# Fitting a nanobody to a bacterial DUF1844 protein

The site on this bacterial DUF1844 domain-containing protein poses a problem of mixed chemistry. Its helices and loops set greasy side chains among serines, amides and charges, and a binder must cover the former without stranding the latter. All structures and outcomes here are computed predictions, untested by experiment.

Target sequence: MVEEKMSQSEMQFIQFVSMLSNSAMQHLGKFINPVTGKIEKSLEAAKATIDLLAMFKEKTKNNLTRREEETLNNSLANLQLNYADEAKREEEKPKGETKKSP

Starting nanobody sequence: EVQLVESGGGLVQPGGSLRLSCTASGMNFDNADMGWYRQAPGNQRELAATILLFDIKLYADSVKGRFTISRDKNTVYLQMNSLKPEDTAVYYCHLGVYFSLFSPSEYWGQGTQVTVSS

Numbering is sequential along each chain, with no antibody scheme applied. Mutations are always in the binder, and each mutant is built from the running best, initially the starting nanobody.

## The binding loops against the helices

The first mutant is p.Phe54Met/p.Ile56Val/p.Tyr59Arg/p.Tyr98Met. In CDR2, Phe54 rests against target Met25, Ser75, Asn78 and Leu79, Ile56 meets target Asn74 and Ser75, and Tyr59 grazes target Arg67. In CDR3, Tyr98 covers target Gln15, Ser18 and Met19. The combination is predicted to make a poorer binder. The pose shifts: Met54 and Val56 have no steady partners, Arg59 brushes target Met6 and Met11, and Met98 lies on target Met19, Leu20 and Ser23. Lost CDR2 packing may contribute, but no single mutation can be blamed.

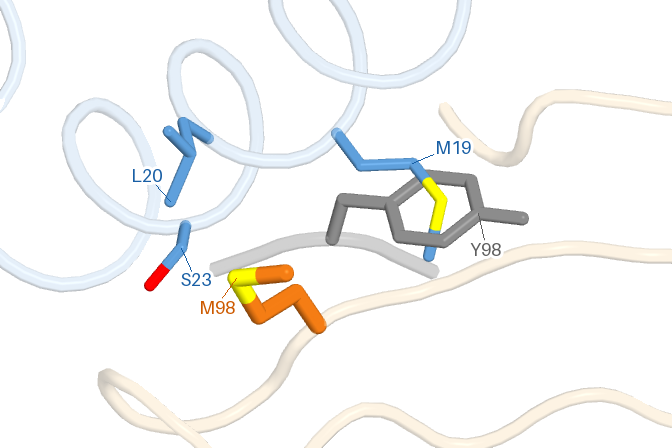
Position 98 in p.Tyr98Met, with the old binder overlaid on the new pose: old side chain gray, new one orange, and target Met19, Leu20 and Ser23 blue. These views use one predicted model apiece and draw its polar contacts as dashes; only those that persist from model to model count as bonds in the text.

Next, p.Gly96Met adds a side chain at a CDR3 position without steady target contact. In the model it favors binding, and it becomes the running best. Met96 only grazes target Gln15, while binder Asp30 gains target Phe31 and binder Tyr98 gains target Asn22. The benefit may be indirect, since replacing glycine can restrain a loop.

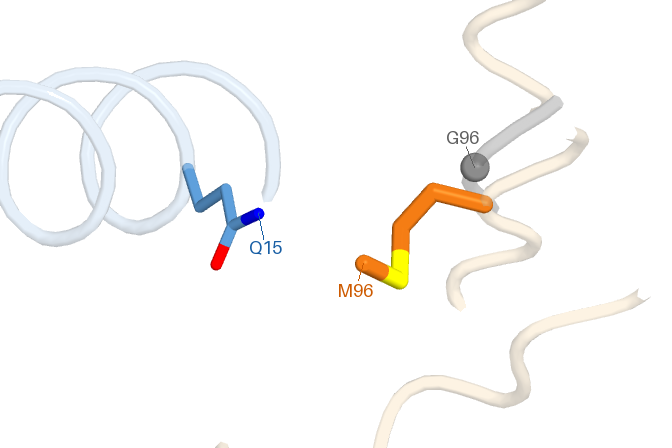
The mutation p.Gly96Met beside target Gln15.

In p.Asn28Ile/p.Asp33Glu/p.Leu58Glu/p.Ser100Pro, the outgoing Asn28 touches target Ile32, Asp33 hydrogen-bonds to target Ser18, Leu58 contacts target Ile14 and Arg67, and Ser100 skims target Met19. One would expect this mutant to bind much more weakly than the running best. It has no reliable pose, so its contacts cannot tell us why.

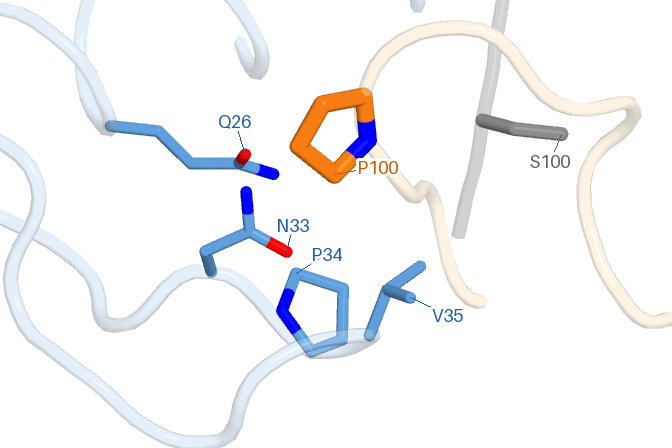
The mutation p.Ser100Pro, overlaid on the earlier pose, with target Gln26, Asn33, Pro34 and Val35.

## CDR2 between the helices

Consider p.Leu52Ser, where the leucine lightly touches target Ile14, Ser18 and Thr71. The modelled association weakens greatly. Ser52 retains only a slight contact with Ser18. The contacts hardly explain so large an effect; perhaps leucine fills space or supports the loop.

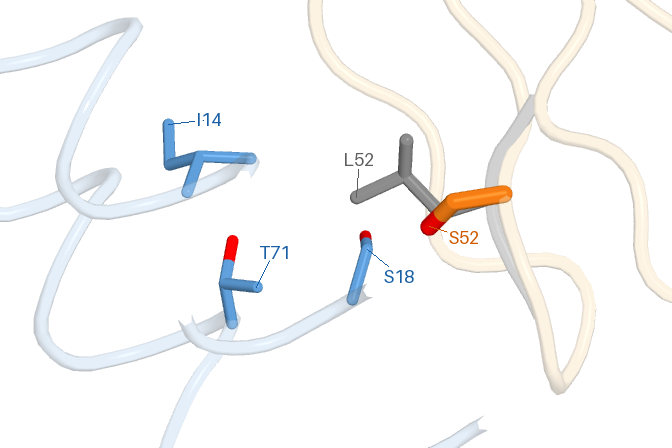
The mutation p.Leu52Ser with target Ile14, Ser18 and Thr71.

The pair p.Asp30Glu/p.Phe54Gly changes Asp30, on target Phe31, and Phe54, on the patch around target Met25 and Leu79. It makes for a far worse predicted binder. Glu30 keeps its partner, whereas Gly54 merely brushes target Asn78. The uncovered patch is the likelier cause, though this mutant does not isolate it.

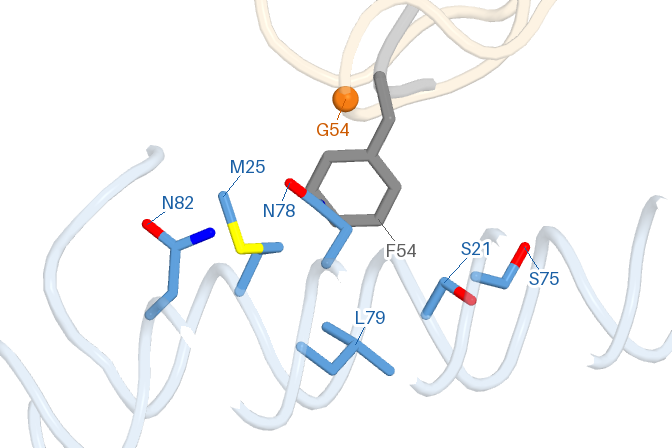
The mutation p.Phe54Gly with target Met25, Ser75, Asn78 and Leu79.

With p.Phe54Ala/p.Tyr59Trp, the same phenylalanine changes along with Tyr59, at the fringe of target Arg67. Against the running best, the mutant is computed to bind far more weakly. No trustworthy pose emerges. Alanine may be too small for the patch, but the bulky tryptophan could also interfere.

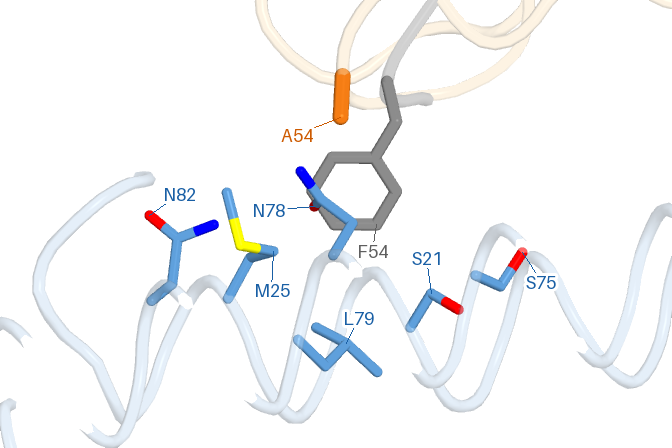
The mutation p.Phe54Ala with target Met25, Ser75, Asn78 and Leu79.

## The surface around target Asn22

The mutation p.Tyr98Phe removes the hydroxyl from a ring lying on target Ser18, Met19 and Asn22. It gives a roughly equivalent predicted binder and is not kept. Phe98 has the same partners, suggesting that the hydroxyl is dispensable.

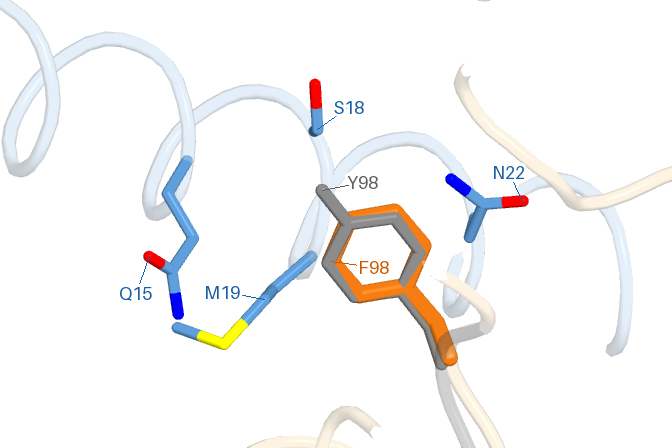
The mutation p.Tyr98Phe with target Ser18, Met19 and Asn22.

In p.Leu53Thr/p.Tyr98His, that tyrosine changes together with Leu53, which touches target Ser21, Asn22 and Phe31. The pair disfavors binding in the model. Thr53 reaches only Phe31, while His98 stays on Met19 and Asn22 and hydrogen-bonds to Ser18. The new bond apparently fails to repay the reduced nonpolar coverage.

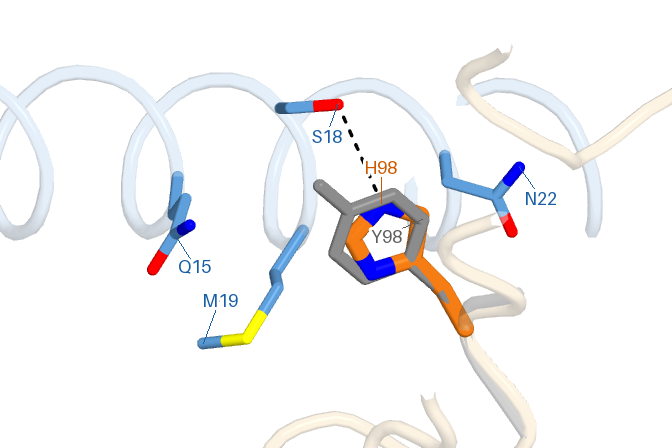
The mutation p.Tyr98His with target Ser18, Met19 and Asn22.

Now take p.Asn31Gly/p.Tyr98Phe. Binder Asn31, in CDR1, leans on target Phe31, and Tyr98 again covers target Ser18, Met19 and Asn22. One would expect tighter binding, and both mutations enter the running best. Gly31 hydrogen-bonds through its backbone to target Asn22, and Phe98 keeps the ring's contacts. Since p.Tyr98Phe alone is neutral, glycine probably drives the gain, perhaps by letting the backbone approach more closely.

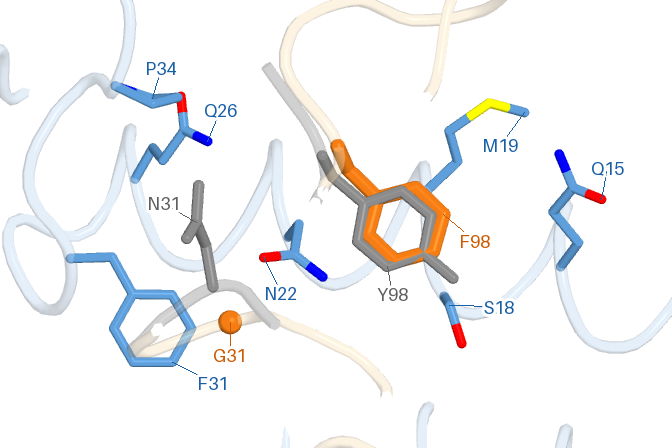
The mutations p.Asn31Gly/p.Tyr98Phe with target Ser18, Met19, Asn22 and Phe31.

## CDR2 and CDR3 across the site

The mutant p.Phe54Leu/p.Ile56Thr/p.Phe99Ile/p.Pro104Tyr alters both loops. Phe54 occupies its patch, Ile56 touches target Asn74, Phe99 rests on target Pro34, and Pro104 grazes target Met19. The predicted association strengthens, and all four mutations are carried forward. Leu54 keeps the patch and adds target Ser21. Thr56 meets target Glu70 and hydrogen-bonds to Asn74. Ile99 contacts target Val35 and makes backbone hydrogen bonds to target Gln26 and Asn33, while Tyr104 has no steady partner. Better packing and polar pairing are both plausible, but the credit cannot be divided.

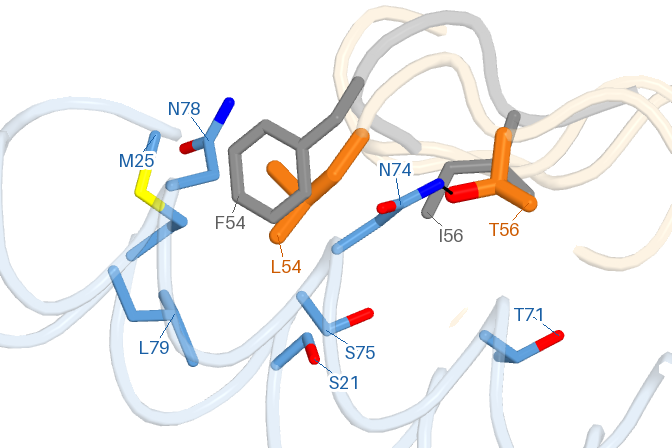
The mutations p.Phe54Leu/p.Ile56Thr with target Ser21, Met25, Asn74 and Leu79.

In p.Leu53Asp/p.Leu58Gln, the outgoing Leu53 spans target Ser18, Ser21, Asn22 and Phe31, and Leu58 spans target Ile14 and Arg67. The result is a much worse predicted binder. Asp53 keeps only Phe31. Gln58 keeps Arg67 and hydrogen-bonds to target Thr71, but leaves Ile14. Both mutations trade nonpolar packing for groups that are costly to pull out of water, a likely reason.

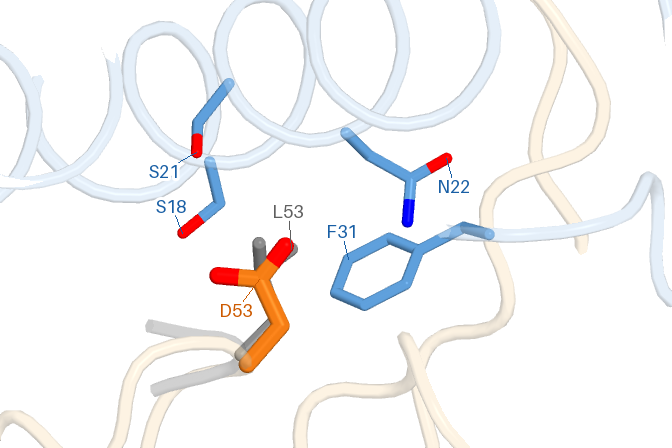
The mutation p.Leu53Asp with target Ser18, Ser21, Asn22 and Phe31.

On its own, p.Leu53Lys places a positive charge among that leucine's same neighbors. The mutant is predicted to bind far more weakly than the running best. The pose shifts, and Lys53 touches only target Asn22 and Phe31. Like threonine and aspartate, lysine loses target Ser21, suggesting that leucine's shape and nonpolar surface suit this spot.

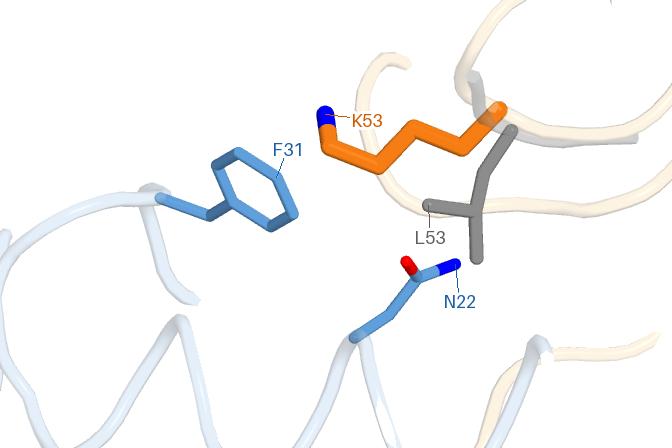
The mutation p.Leu53Lys with target Asn22 and Phe31, the old binder overlaid on the new pose.

The pair p.Leu52Ile/p.Phe98Leu changes Leu52, now against target Ile14 and Thr71, and Phe98, on target Ser18, Met19 and Asn22. It makes a far poorer binder in the model, with no dependable pose. Hydrophobicity alone seems insufficient; the altered branching, the lost ring or both may matter.

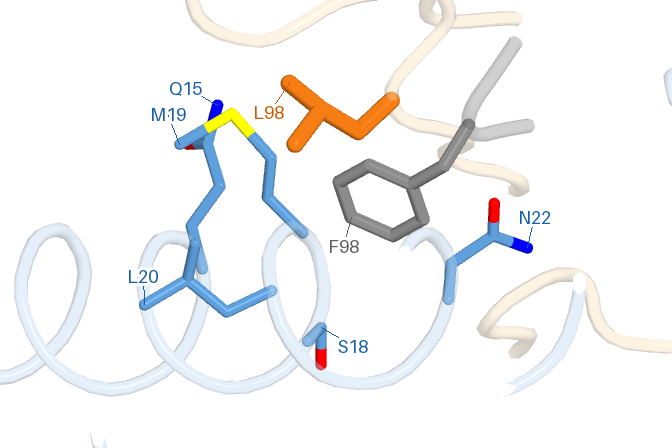
The mutation p.Phe98Leu, overlaid on the earlier pose, with target Ser18, Met19 and Asn22.

## CDR3 and its neighbors

The mutation p.Tyr104Asn replaces a residue without steady target contact. It is predicted to be about neutral for binding and is not adopted. Asn104 also lacks a partner, which suggests that this side chain contributes little directly.

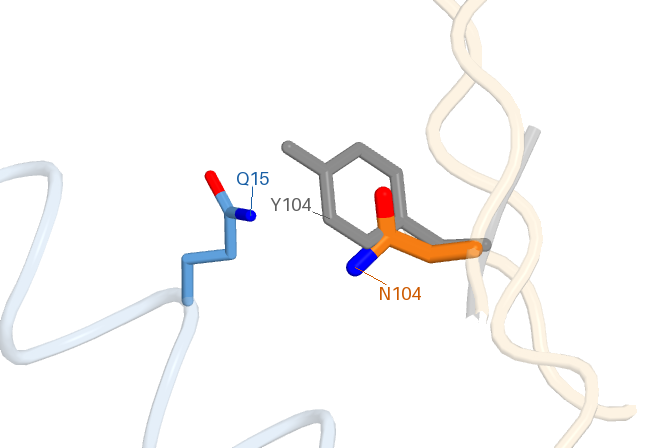
The mutation p.Tyr104Asn with target Gln15.

With p.Phe98Ser, the ring over target Ser18, Met19 and Asn22 gives way to a small alcohol. One would expect much weaker binding. In a shifted pose, Ser98 touches target Met19, Asn22 and Ser23, hydrogen-bonds to the Met19 backbone, and uses its own backbone to bond to target Gln26. These bonds apparently cannot replace a broad ring.

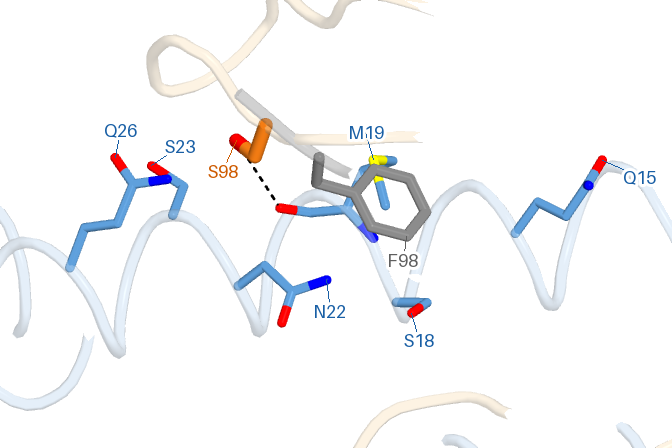
The mutation p.Phe98Ser with target Met19, Asn22, Ser23 and Gln26.

In p.Asp55Gly/p.Ile99Phe, Asp55 has no steady partner, while Ile99 touches target Val35 and bonds to target Gln26 and Asn33. The modelled association is essentially unaltered, so the running best stands. Gly55 stays unengaged, and Phe99 preserves these interactions while adding target Pro34. Backbone hydrogen bonds need no particular side chain, which may explain the tolerance.

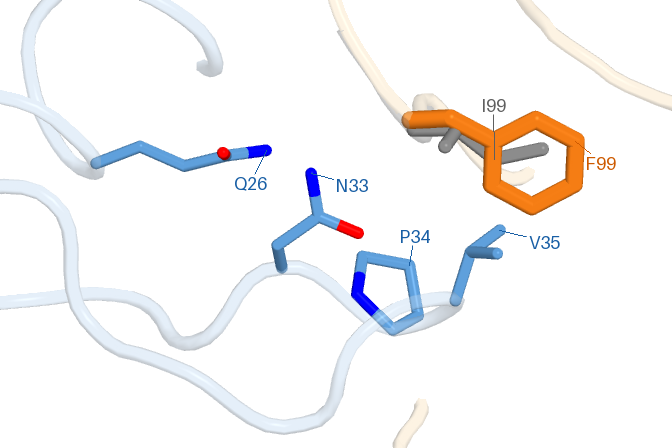
The mutation p.Ile99Phe with target Gln26, Asn33, Pro34 and Val35.

The mutation p.Phe98Asn swaps the ring on target Ser18, Met19 and Asn22 for an amide. It makes for a far worse predicted binder. Asn98 loses Ser18, and the hydrogen bonds from binder Thr56 to target Asn74 and from binder Ile99 to target Gln26 disappear. The ring may help seat the wider interface.

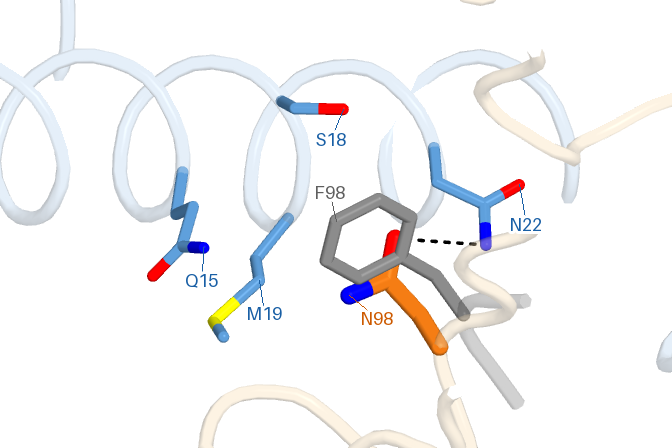
The mutation p.Phe98Asn with target Ser18, Met19 and Asn22.

## The patch at target Met25 and Leu79

In p.Leu54His, the outgoing leucine contacts target Ser21, Met25, Ser75, Asn78 and Leu79. Compared with the running best, the mutant is predicted to bind more weakly. His54 hydrogen-bonds to Asn78 but loses Leu79, and binder Leu53 loses target Ser21. A polar ring seems a poorer match for this partly greasy patch.

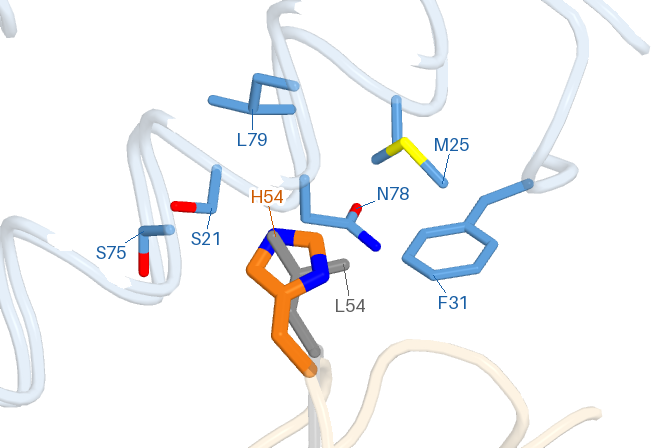
The mutation p.Leu54His with target Met25, Asn78 and Leu79.

## What the target asks of a binder

The best design overall carries p.Asn31Gly/p.Phe54Leu/p.Ile56Thr/p.Gly96Met/p.Tyr98Phe/p.Phe99Ile/p.Pro104Tyr. Its interface is confidently modelled, and it is predicted to bind far better than the starting nanobody.

Final sequence: EVQLVESGGGLVQPGGSLRLSCTASGMNFDGADMGWYRQAPGNQRELAATILLLDTKLYADSVKGRFTISRDKNTVYLQMNSLKPEDTAVYYCHLMVFISLFSYSEYWGQGTQVTVSS

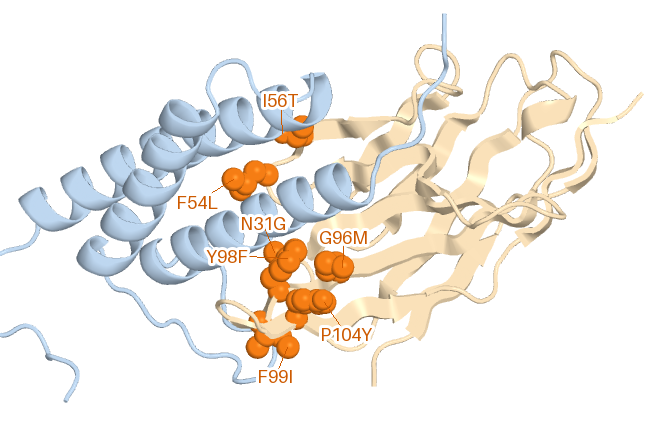
The final complex, with the target pale blue, the binder pale orange, and side chains that differ from the start as orange spheres.

The predictions favor nonpolar side chains of the right shape, even over partly polar target surface. In the binder, this means leucine at 52 near target Ile14, leucine at 53 between target Ser21 and Phe31, and leucine or phenylalanine at 54 on target Met25 and Leu79. Position 98 calls for phenylalanine or tyrosine over target Ser18, Met19 and Asn22.

Around this core, the models favor glycine at binder position 31, with its backbone bonded to target Asn22, and methionine at 96. Binder Thr56 pairs with target Asn74, although its contribution is never isolated. Binder Asp33 bonds to target Ser18, and binder Asp61 forms salt bridges with target Arg66 and Arg67, neither tested alone. Positions 55, 99 and 104 appear more forgiving.

The predictions argue against shrinking the core side chains, placing charge at 53, or giving up nonpolar packing at 54 or 98 to gain a hydrogen bond.